Shaping a Minibinder for Trichoplax Abitram

A histidine sits on a strand of Protein Abitram from Trichoplax, offering a polar ring beside a patch of aromatic and aliphatic side chains. Charged loops and helices surround the patch. Facing this surface is an 82-residue helical minibinder, which makes contact through its second and third helices.

Target sequence: MQRYLQFVDRYFTPLYQLNVKGKALEDHLILQHSNRICIVAVAPSHAMFQCRRKITNVDFQVTSKLNRLDNKVSGKRKRGAQMVNETSPLCHITCDDGSKYTISSCVKGKLIEINELLIENPDLLAEKPCTEGFIAVILPRKVNRDKNGDDPILGDGFLSKESYCKAIADRVSD

Starting binder: MREAIRRFEEEYRRFLRELEQEDDFDELYYKLFDIFFLFEEELEEEEDDEDDYEELEDFAIELYRRMRRALREVIRERRARQ

This is the structural model for those sequences.
């Protein structure tokens, strides 16, 4: 248990966004590897993991015309790769009580991968959210030439793990 | 350029061998993502020729997808044997 947390901290920086798109408790987790590769996941504090909810469906058909399963990164000119921005939906999740949630990218970039395994095994979202249950892999645009900073490709709308833990503790304010 | 391709292929083959030996699937996923980072790090060290960069990046993404597919198949097979 502790070994997994140390491994993640050693190779990835966990970054959190709370209440994404103004939706209470729709908390997202981004695992950023060295300011480049971003793994989109669901934060442990997300409403879908509360109130004994069971996740019954993960749907990558995010609009009537856009299915994230149709994402193809072609070999030559990256033709077919879908681009996302911070608010782009990646999937819709339905729970057994009828609640529905949207997972947003939180990150602007090229959609490299979505985790279609969640279609056949949605329980992975709750059981292994950072590994087998990840949502997507996103490659942000490389902007090193225009940037004079040393650091994150992501904006300043993210919480560190420490700030996240404090914010979650404040929610249970009794 | 060709050195990067060789390194990517070496990491790819090493990962495939680890799939046969490692039982901790979380460790394999973290290694998968770490290898993809190493590919991206190597891309930054290469020259900034736009055509060469794009070809190398496409190759790196293709190898990543193959490793991820192989990992998922191993997990499926081992769970089916339970």
């Amino acid at each position: 248990m502790q070994r997994y947390l140390q491994f993640v901290d050693r190779y990835f920086t966990p970054l959190y966004q709370l209440n994404v798109k103004g939706k209470a408790l729709e908390d997202h987790l981004i695992l950023q590897h060295s300011n480049r590769i971003c793994i989109v996941a669901v934060a442990p504090s997300h409403a879908m993991f509360q109130c004994r909810r069971k996740i019954t469906n993960v749907d990558f058909q995010v609009t009537s015309k856009l299915n994230r399963l149709d994402n193809k990164v072609s070999g030559k000119r990256k033709r077919g790769a879908q681009m996302v921005n911070e608010t782009s939906p990646l999937c819709h999740i339905t729970c057994d009580d009828g609640s529905k949630y949207t997972i947003s990218s939180c990150v602007k970039g090229k959609l490299i991968e979505i985790n279609e395994l969640l279609i056949e095994n949605p329980d992975l979202l709750a059981e292994k959210p950072c590994t087998e249950g990840f949502i997507a892999v996103i490659l942000p645009r490389k902007v090193n030439r225009d940037k004079n900073g040393d650091d994150p490709i992501l904006g300043d709308g993210f919480l560190s793990k420490e700030s996240y833990c404090k914010a979650i503790a404040d929610r249970v304010s009794d | 350029m060709r050195e990067a391709i060789r390194r990517f292929e070496e990491e790819y083959r090493r990962f495939l061998r680890e799939l046969e030996q490692e039982d901790d699937f979380d460790e394999l996923y973290y290694k998968l993502f770490d290898i993809f980072f190493l590919f991206e790090e190597e891309l930054e060290e290469e020259e900034d020729d736009e055509d060469d960069y794009e070809e190398l990046e496409d190759f790196a993404i293709e190898l990543y997808r193959r490793m991820r597919r192989a990992l998922r198949e191993v997990i499926r097979e081992r769970r089916a044997r339970q």

Every structure here is a model, and every gain, loss or tie is a computational estimate, with nothing measured. In each round, a script mutates the parent sequence, meaning the best binder so far, and the variant is compared with that parent. Mutations are always in the binder.

1. Q: Glu44, in the second helix, forms a salt bridge with target Arg36. In the third helix, Glu57 pairs with target Lys78, and Arg68 with target Glu113 and Glu116. Are E44Q, E57Q and R68D together likely to harm binding? A: No, they are predicted to be about neutral, and the parent stays. The salt bridges disappear, Asp68 sits near the like-charged target Glu113, and the binder shifts. New contacts elsewhere may compensate, but the tie is not readily explained.

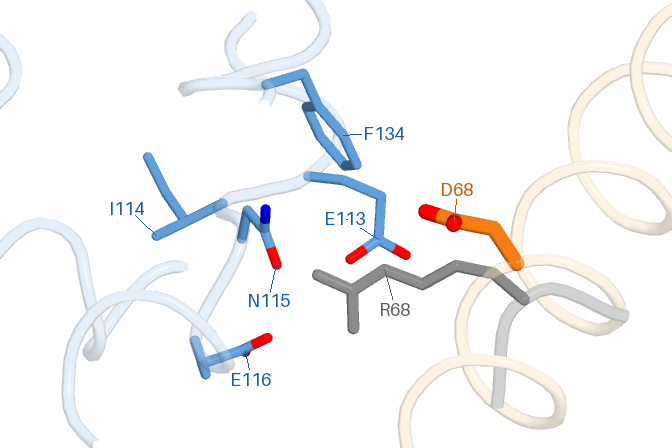
R68D near target Glu113 and Glu116, with the old side chain in gray, the new one in orange and target residues in blue. Throughout, dashed lines are the polar contacts of just the one model drawn; the text follows the consensus of the predictions, so the two can differ.

2. Q: Asp24 in a loop, Lys31 in the second helix and Arg76 in the third make no lasting contact with the target. With D24N, K31R and R76A, does the binder still hold on as well? A: Yes, about as well in the prediction, so the parent is unchanged. Arg31 only grazes target Tyr11 and the others remain out of contact, which probably explains the indifference.

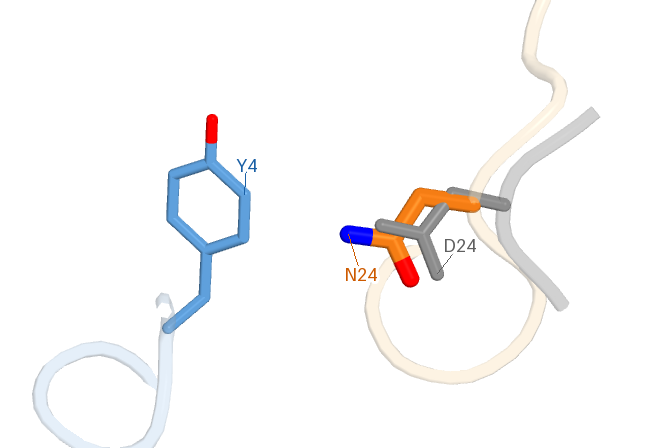
D24N shown with target Tyr4.

3. Q: In the second helix, Asp26 pairs with target Lys128 and hydrogen-bonds to target Thr131, while Phe36 rests on target Ile37. Is a variant with D26A and F36W going to bind worse? A: Yes, worse binding is predicted, and it is dropped. The model cannot place it reliably. Alanine can make neither of the aspartate's polar interactions and tryptophan needs more room, so either could contribute.

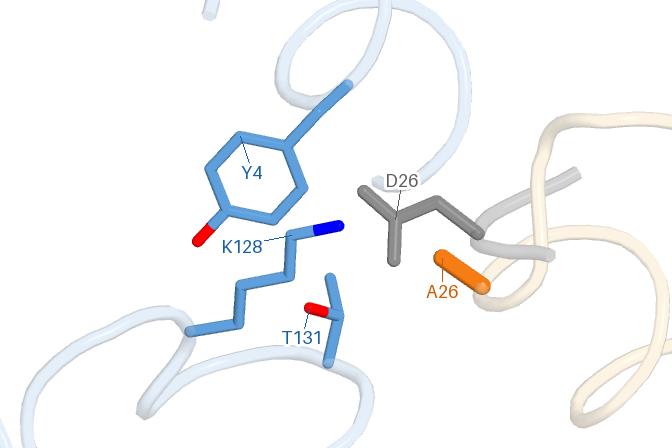
D26A with target Tyr4, Lys128 and Thr131.

4. Q: Tyr29 lies against target Thr131 and Glu132, and Tyr30 against target Phe7, Val8, Phe12 and Thr131. Glu41, further along the same helix, has no regular partner. Are Y29T, Y30L and E41R worth making? A: Probably, yes. A gain in binding is predicted, and this becomes the parent sequence. Thr29 keeps target Thr131, Leu30 keeps target Phe7, Phe12 and Thr131, and Arg41 finds no partner. Binder Glu27 now reaches target Phe7. Smaller side chains may let the helix settle better, though no single mutation can take the credit.

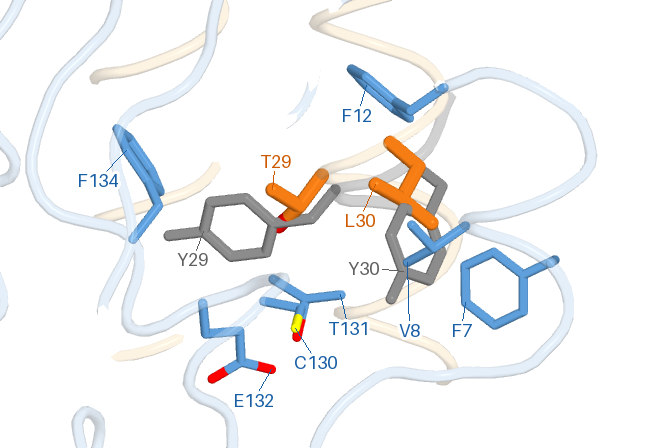
Y30L and Y29T among target Phe7, Val8, Phe12 and Thr131.

5. Q: Asp26 still holds target Lys128 and Thr131, Phe33 sits among target Phe12, Ile39, Phe134 and Val137, and Arg65 in the third helix has no steady partner. What do D26N, F33S and R65T do to binding? A: They are predicted to impair it severely, and are discarded. No trustworthy pose emerges. Asparagine removes the charge facing the lysine, and serine puts a small polar group into a greasy patch. Both are plausible causes.

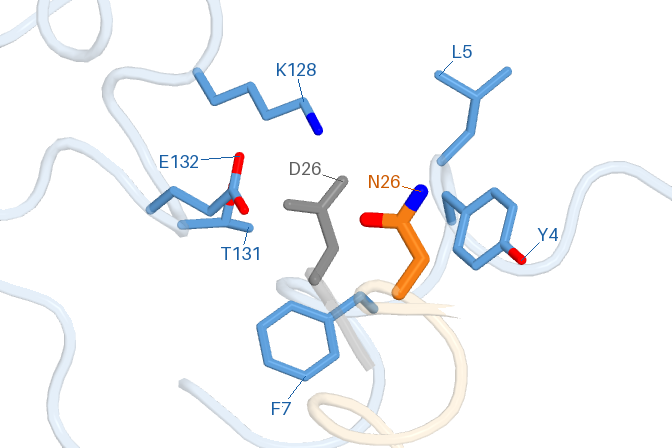
D26N near target Phe7, Lys128, Thr131 and Glu132.

6. Q: Phe25, early in the second helix, touches target Glu132. Phe36 contacts target Ile37 and Ile112, and Arg68 pairs with target Glu113 while leaning on target Phe134. Are F25Y, F36W and R68K likely to be harmful? A: No, their computed effect is roughly neutral, and the parent stands. Lys68 preserves the salt bridge, Tyr25 only brushes its partner, and Trp36 loses the isoleucines as the binder shifts. Tryptophan can thus be accommodated here, which hints that D26A mattered in round 3.

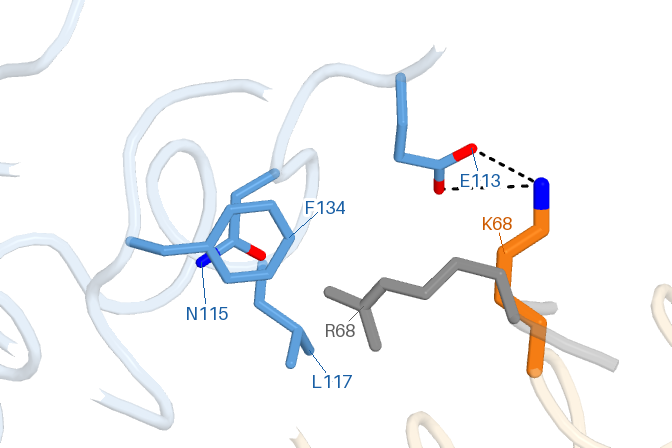
R68K beside target Glu113 and Phe134.

7. Q: Midway along the second helix, Asp34 touches target Tyr11 and hydrogen-bonds to target His33, the strand histidine. Phe37 presses against target His33 and Ser34. Does a variant with D34V and F37Y hold on as well as before? A: No, it is expected to hold less well, and is set aside. Its position on the target is uncertain. Valine's side chain cannot hydrogen-bond, and tyrosine enlarges an already bulky ring, so lost polarity or crowding may be responsible.

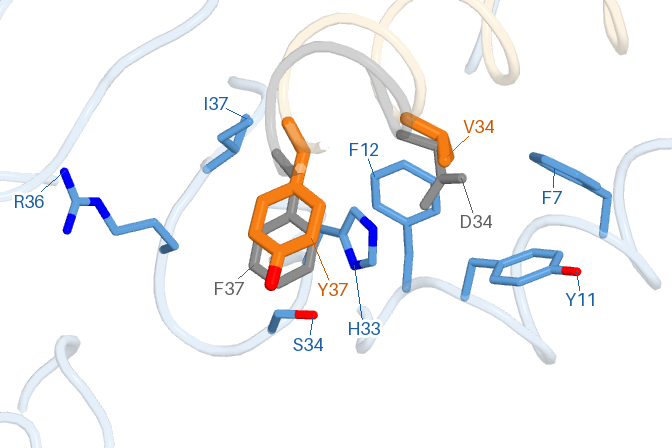
F37Y and D34V near target Tyr11, His33 and Ser34.

8. Q: The parent still has Asp34 and Phe37 meeting at target His33. With D34S and F37A, is it going to bind worse? A: No, it is predicted to bind far better, and both mutations enter the parent sequence. Ser34 keeps the hydrogen bond, and Ala37 nestles against target His33, Asn35 and Ile37. Binder Arg41 now hydrogen-bonds to target Asn35 and lies along target Arg145, despite their like charges. Together with round 7, this suggests that the site prefers little bulk with the hydrogen bond intact, although the mutations are not tested separately.

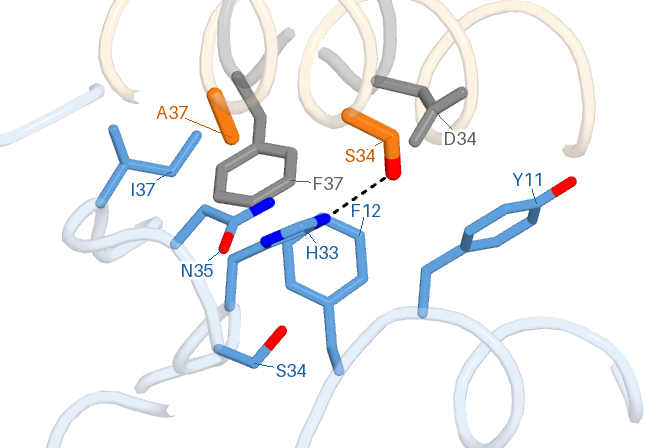
F37A and D34S with target His33, Asn35 and Ile37.

9. Q: Glu50, at the start of the third helix, forms a salt bridge with Lys76 in a basic loop of the target. Is E50Y worth it? A: Probably not. Binding is predicted to fall, so Glu50 stays. The tyrosine finds no lasting contact, and binder Tyr53 loses its hold on target Arg77. A neutral ring is presumably a poorer match than an acid for this positive loop.

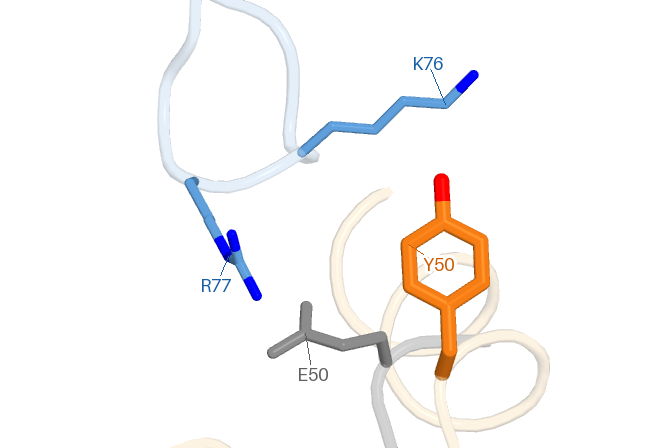
E50Y beside target Lys76 and Arg77.

10. Q: Thr29 rests on target Thr131. Late in the third helix, Arg79 hydrogen-bonds to target Asn121, touches target Leu124 and pairs with target Glu127. What do T29I and R79A do to binding? A: They leave predicted binding essentially unchanged, and neither is kept. Ile29 adds contact with target Phe134, while Ala79 merely skims target Asn121. A gain may offset a loss, or both positions may simply be tolerant.

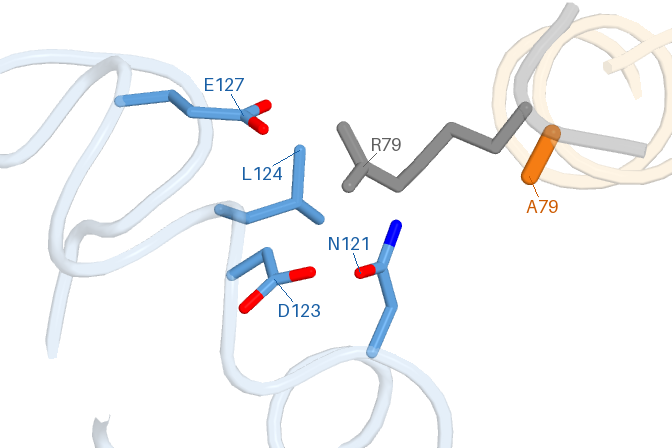
R79A with target Asn121, Leu124 and Glu127.

11. Q: Phe25 lies against Glu132 in a target loop. Is F25H likely to harm binding? A: No, it is modelled as neutral, and the parent carries on. Histidine makes only glancing contact with the glutamate, as tyrosine does in round 6, so this ring probably contributes little.

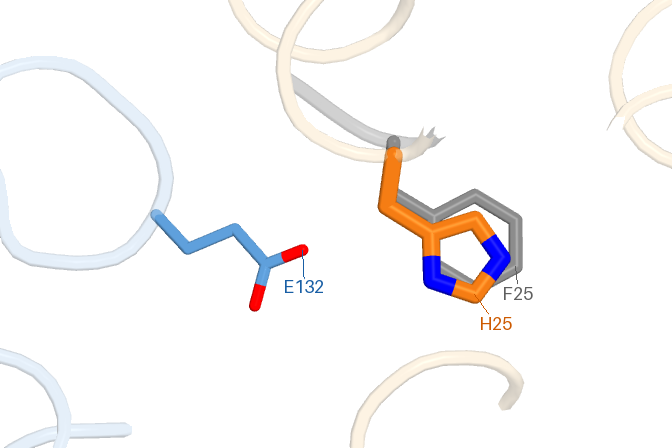
F25H next to target Glu132.

12. Q: Asp26 engages target Lys128 and Thr131, and Arg41 hydrogen-bonds to target Asn35 and the backbone of target Gly149. With D26Y and R41W, does the binder hold on as well? A: No, its predicted hold is much weaker, and the variant is rejected. Tyr26 still touches target Thr131 and gains a backbone hydrogen bond to target Glu132, but the salt bridge is gone. Trp41 has no steady contact and the binder moves. Large rings seem poor substitutes for these polar links, though the blame cannot be divided.

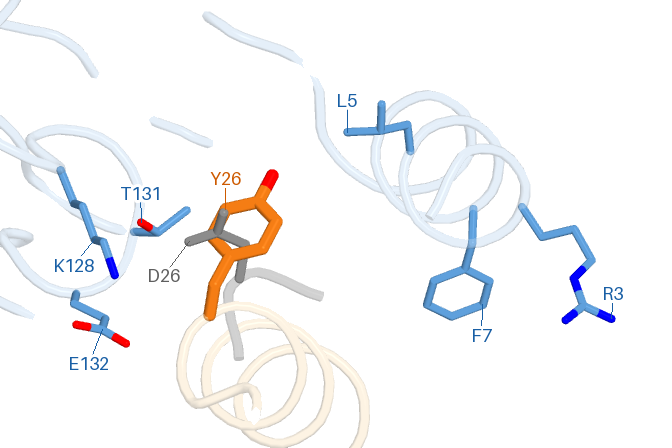
D26Y among target Lys128, Thr131 and Glu132.

13. Q: Glu44 now forms salt bridges with target Arg36 and Arg145 and touches target Lys142. Is the E44L variant going to bind worse? A: Yes, the prediction is worse, so Glu44 remains. Leucine touches target Arg36 and Lys142 but cannot balance their charge, and binder Arg41 and Glu47 also lose contacts. This basic cluster appears to favor an acid. The tie with Gln44 in round 1 comes with other mutations and an earlier parent, which lacks the Arg145 bridge.

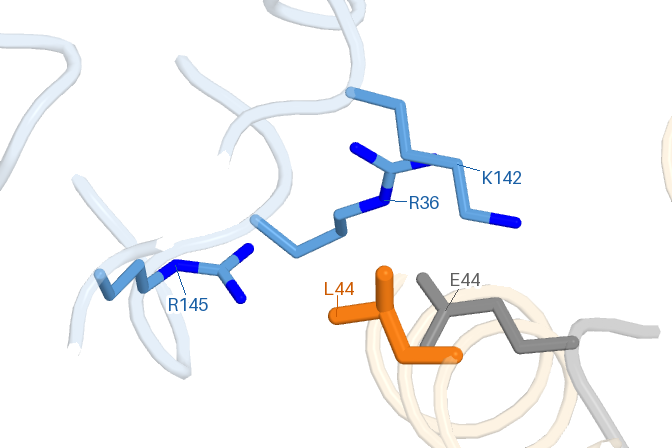
E44L with target Arg36, Lys142 and Arg145.

14. Q: Phe33, in the middle of the second helix, contacts target Ile39, Phe134 and Val137. Is F33V worth making? A: Probably, yes. Binding is predicted to improve, and Val33 joins the parent sequence. It fits among target Phe12, Ile37, Ile39 and Val137, while binder Thr29 picks up target Phe134. A compact hydrophobic side chain seems to suit the patch better than a ring. Serine, tried with other mutations in round 5, is also small but lacks that greasy surface.

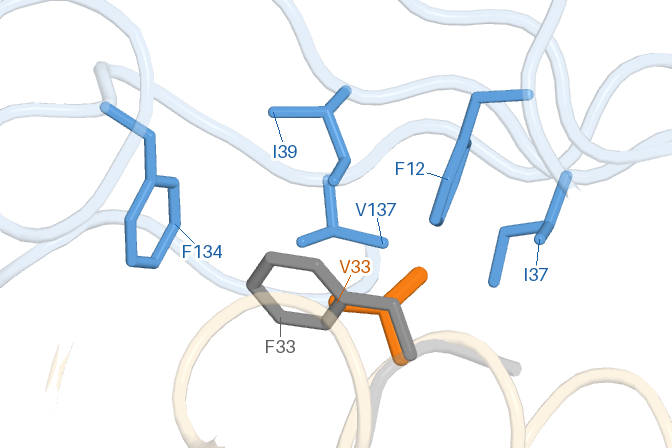
F33V among target Phe12, Ile37, Ile39 and Val137.

15. Q: Glu27 pairs with target Arg3 and touches target Phe7, while Arg68 engages target Glu113 and Phe134. What do E27R and R68A do to binding? A: Little, by the model's estimate, and the parent is retained. Arg27 loses contact and Ala68 hardly reaches the target. However, binder Arg72 takes over the salt bridge to target Glu113, which may cushion the loss.

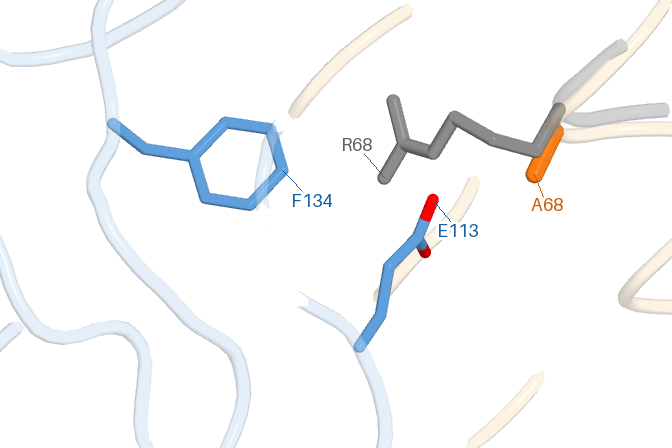
R68A near target Glu113 and Phe134.

16. Q: In the third helix, Arg72 leans on target Leu117, and Arg79 has polar links to target Asn121, Asp123 and Glu127. Are R72L and R79L likely to be harmful? A: No, they are expected to be neutral, so the parent stays. Leu72 contacts target Glu116 and Leu117, and Leu79 touches target Asn121 and Leu124. Nonpolar packing may stand in for the polar links, and round 10 also suggests that Arg79's charge is dispensable.

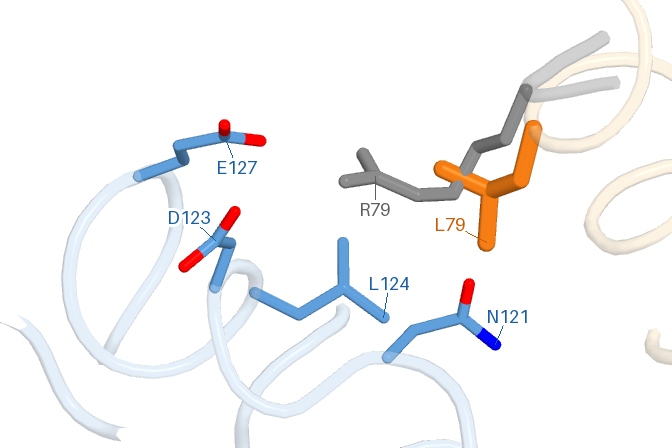
R79L with target Asn121, Asp123, Leu124 and Glu127.

17. Q: Phe36 rests on target Ile37 and Ile112, and Arg41 hydrogen-bonds to target Asn35. Does a variant with F36W and R41L still hold on as well? A: No, it is predicted to hold far less well, and is not kept. The model finds no dependable pose. Leucine cannot supply the hydrogen bond, and since Trp36 is tolerated in round 6, losing Arg41 is a reasonable suspect. That round uses a different parent, though, so tryptophan may also contribute.

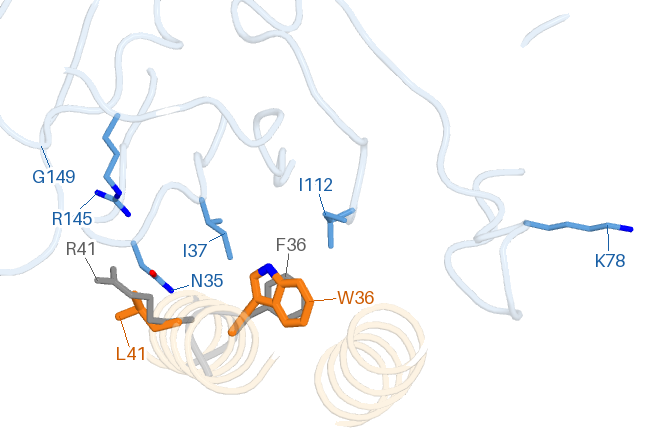
F36W and R41L near target Asn35, Ile37, Ile112 and Arg145.

The best design is the variant from round 14, carrying Y29T, Y30L, F33V, D34S, F37A and E41R. Its interface is modelled with confidence, and its predicted binding is far better than that of the starting binder.

Final binder: MREAIRRFEEEYRRFLRELEQEDDFDELTLKLVSIFALFERELEEEEDDEDDYEELEDFAIELYRRMRRALREVIRERRARQ

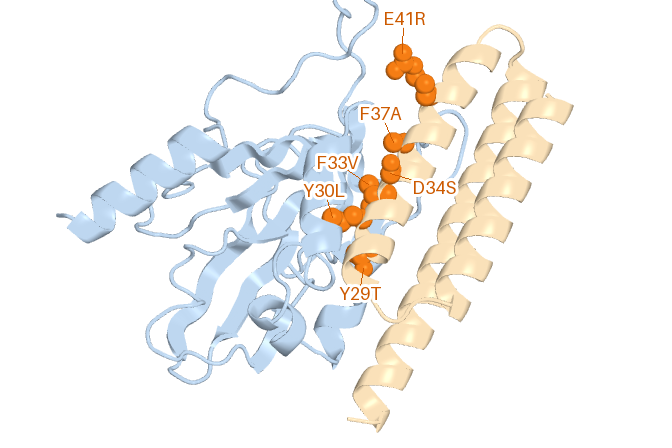
The final complex, with the target in pale blue, the binder in pale orange and side chains that differ from the start as orange spheres.

What does this target want? The predictions favor compact side chains along the binder's second helix: hydrophobic Leu30 and Val33 against the patch around target Phe12, Thr29 by target Thr131, and Ser34 with Ala37 at target His33. Only the benefit of Val33 is isolated.

Around that core, they favor acids facing the target's positive charges: Asp26 at Lys128, Glu44 at Arg36 and Arg145, and Glu50 at Lys76. Binder Arg41, bonded to target Asn35, also looks worth keeping. Every variant that replaces Asp26 or Arg41 fares worse, though always alongside other mutations. Binder positions 25, 27, 68, 72 and 79 appear more forgiving.

The predictions argue against restoring bulky rings at binder positions 33 and 37, giving up the hydrogen bond to target His33, or trading the charged side chains at 26, 41, 44 and 50 for greasy ones.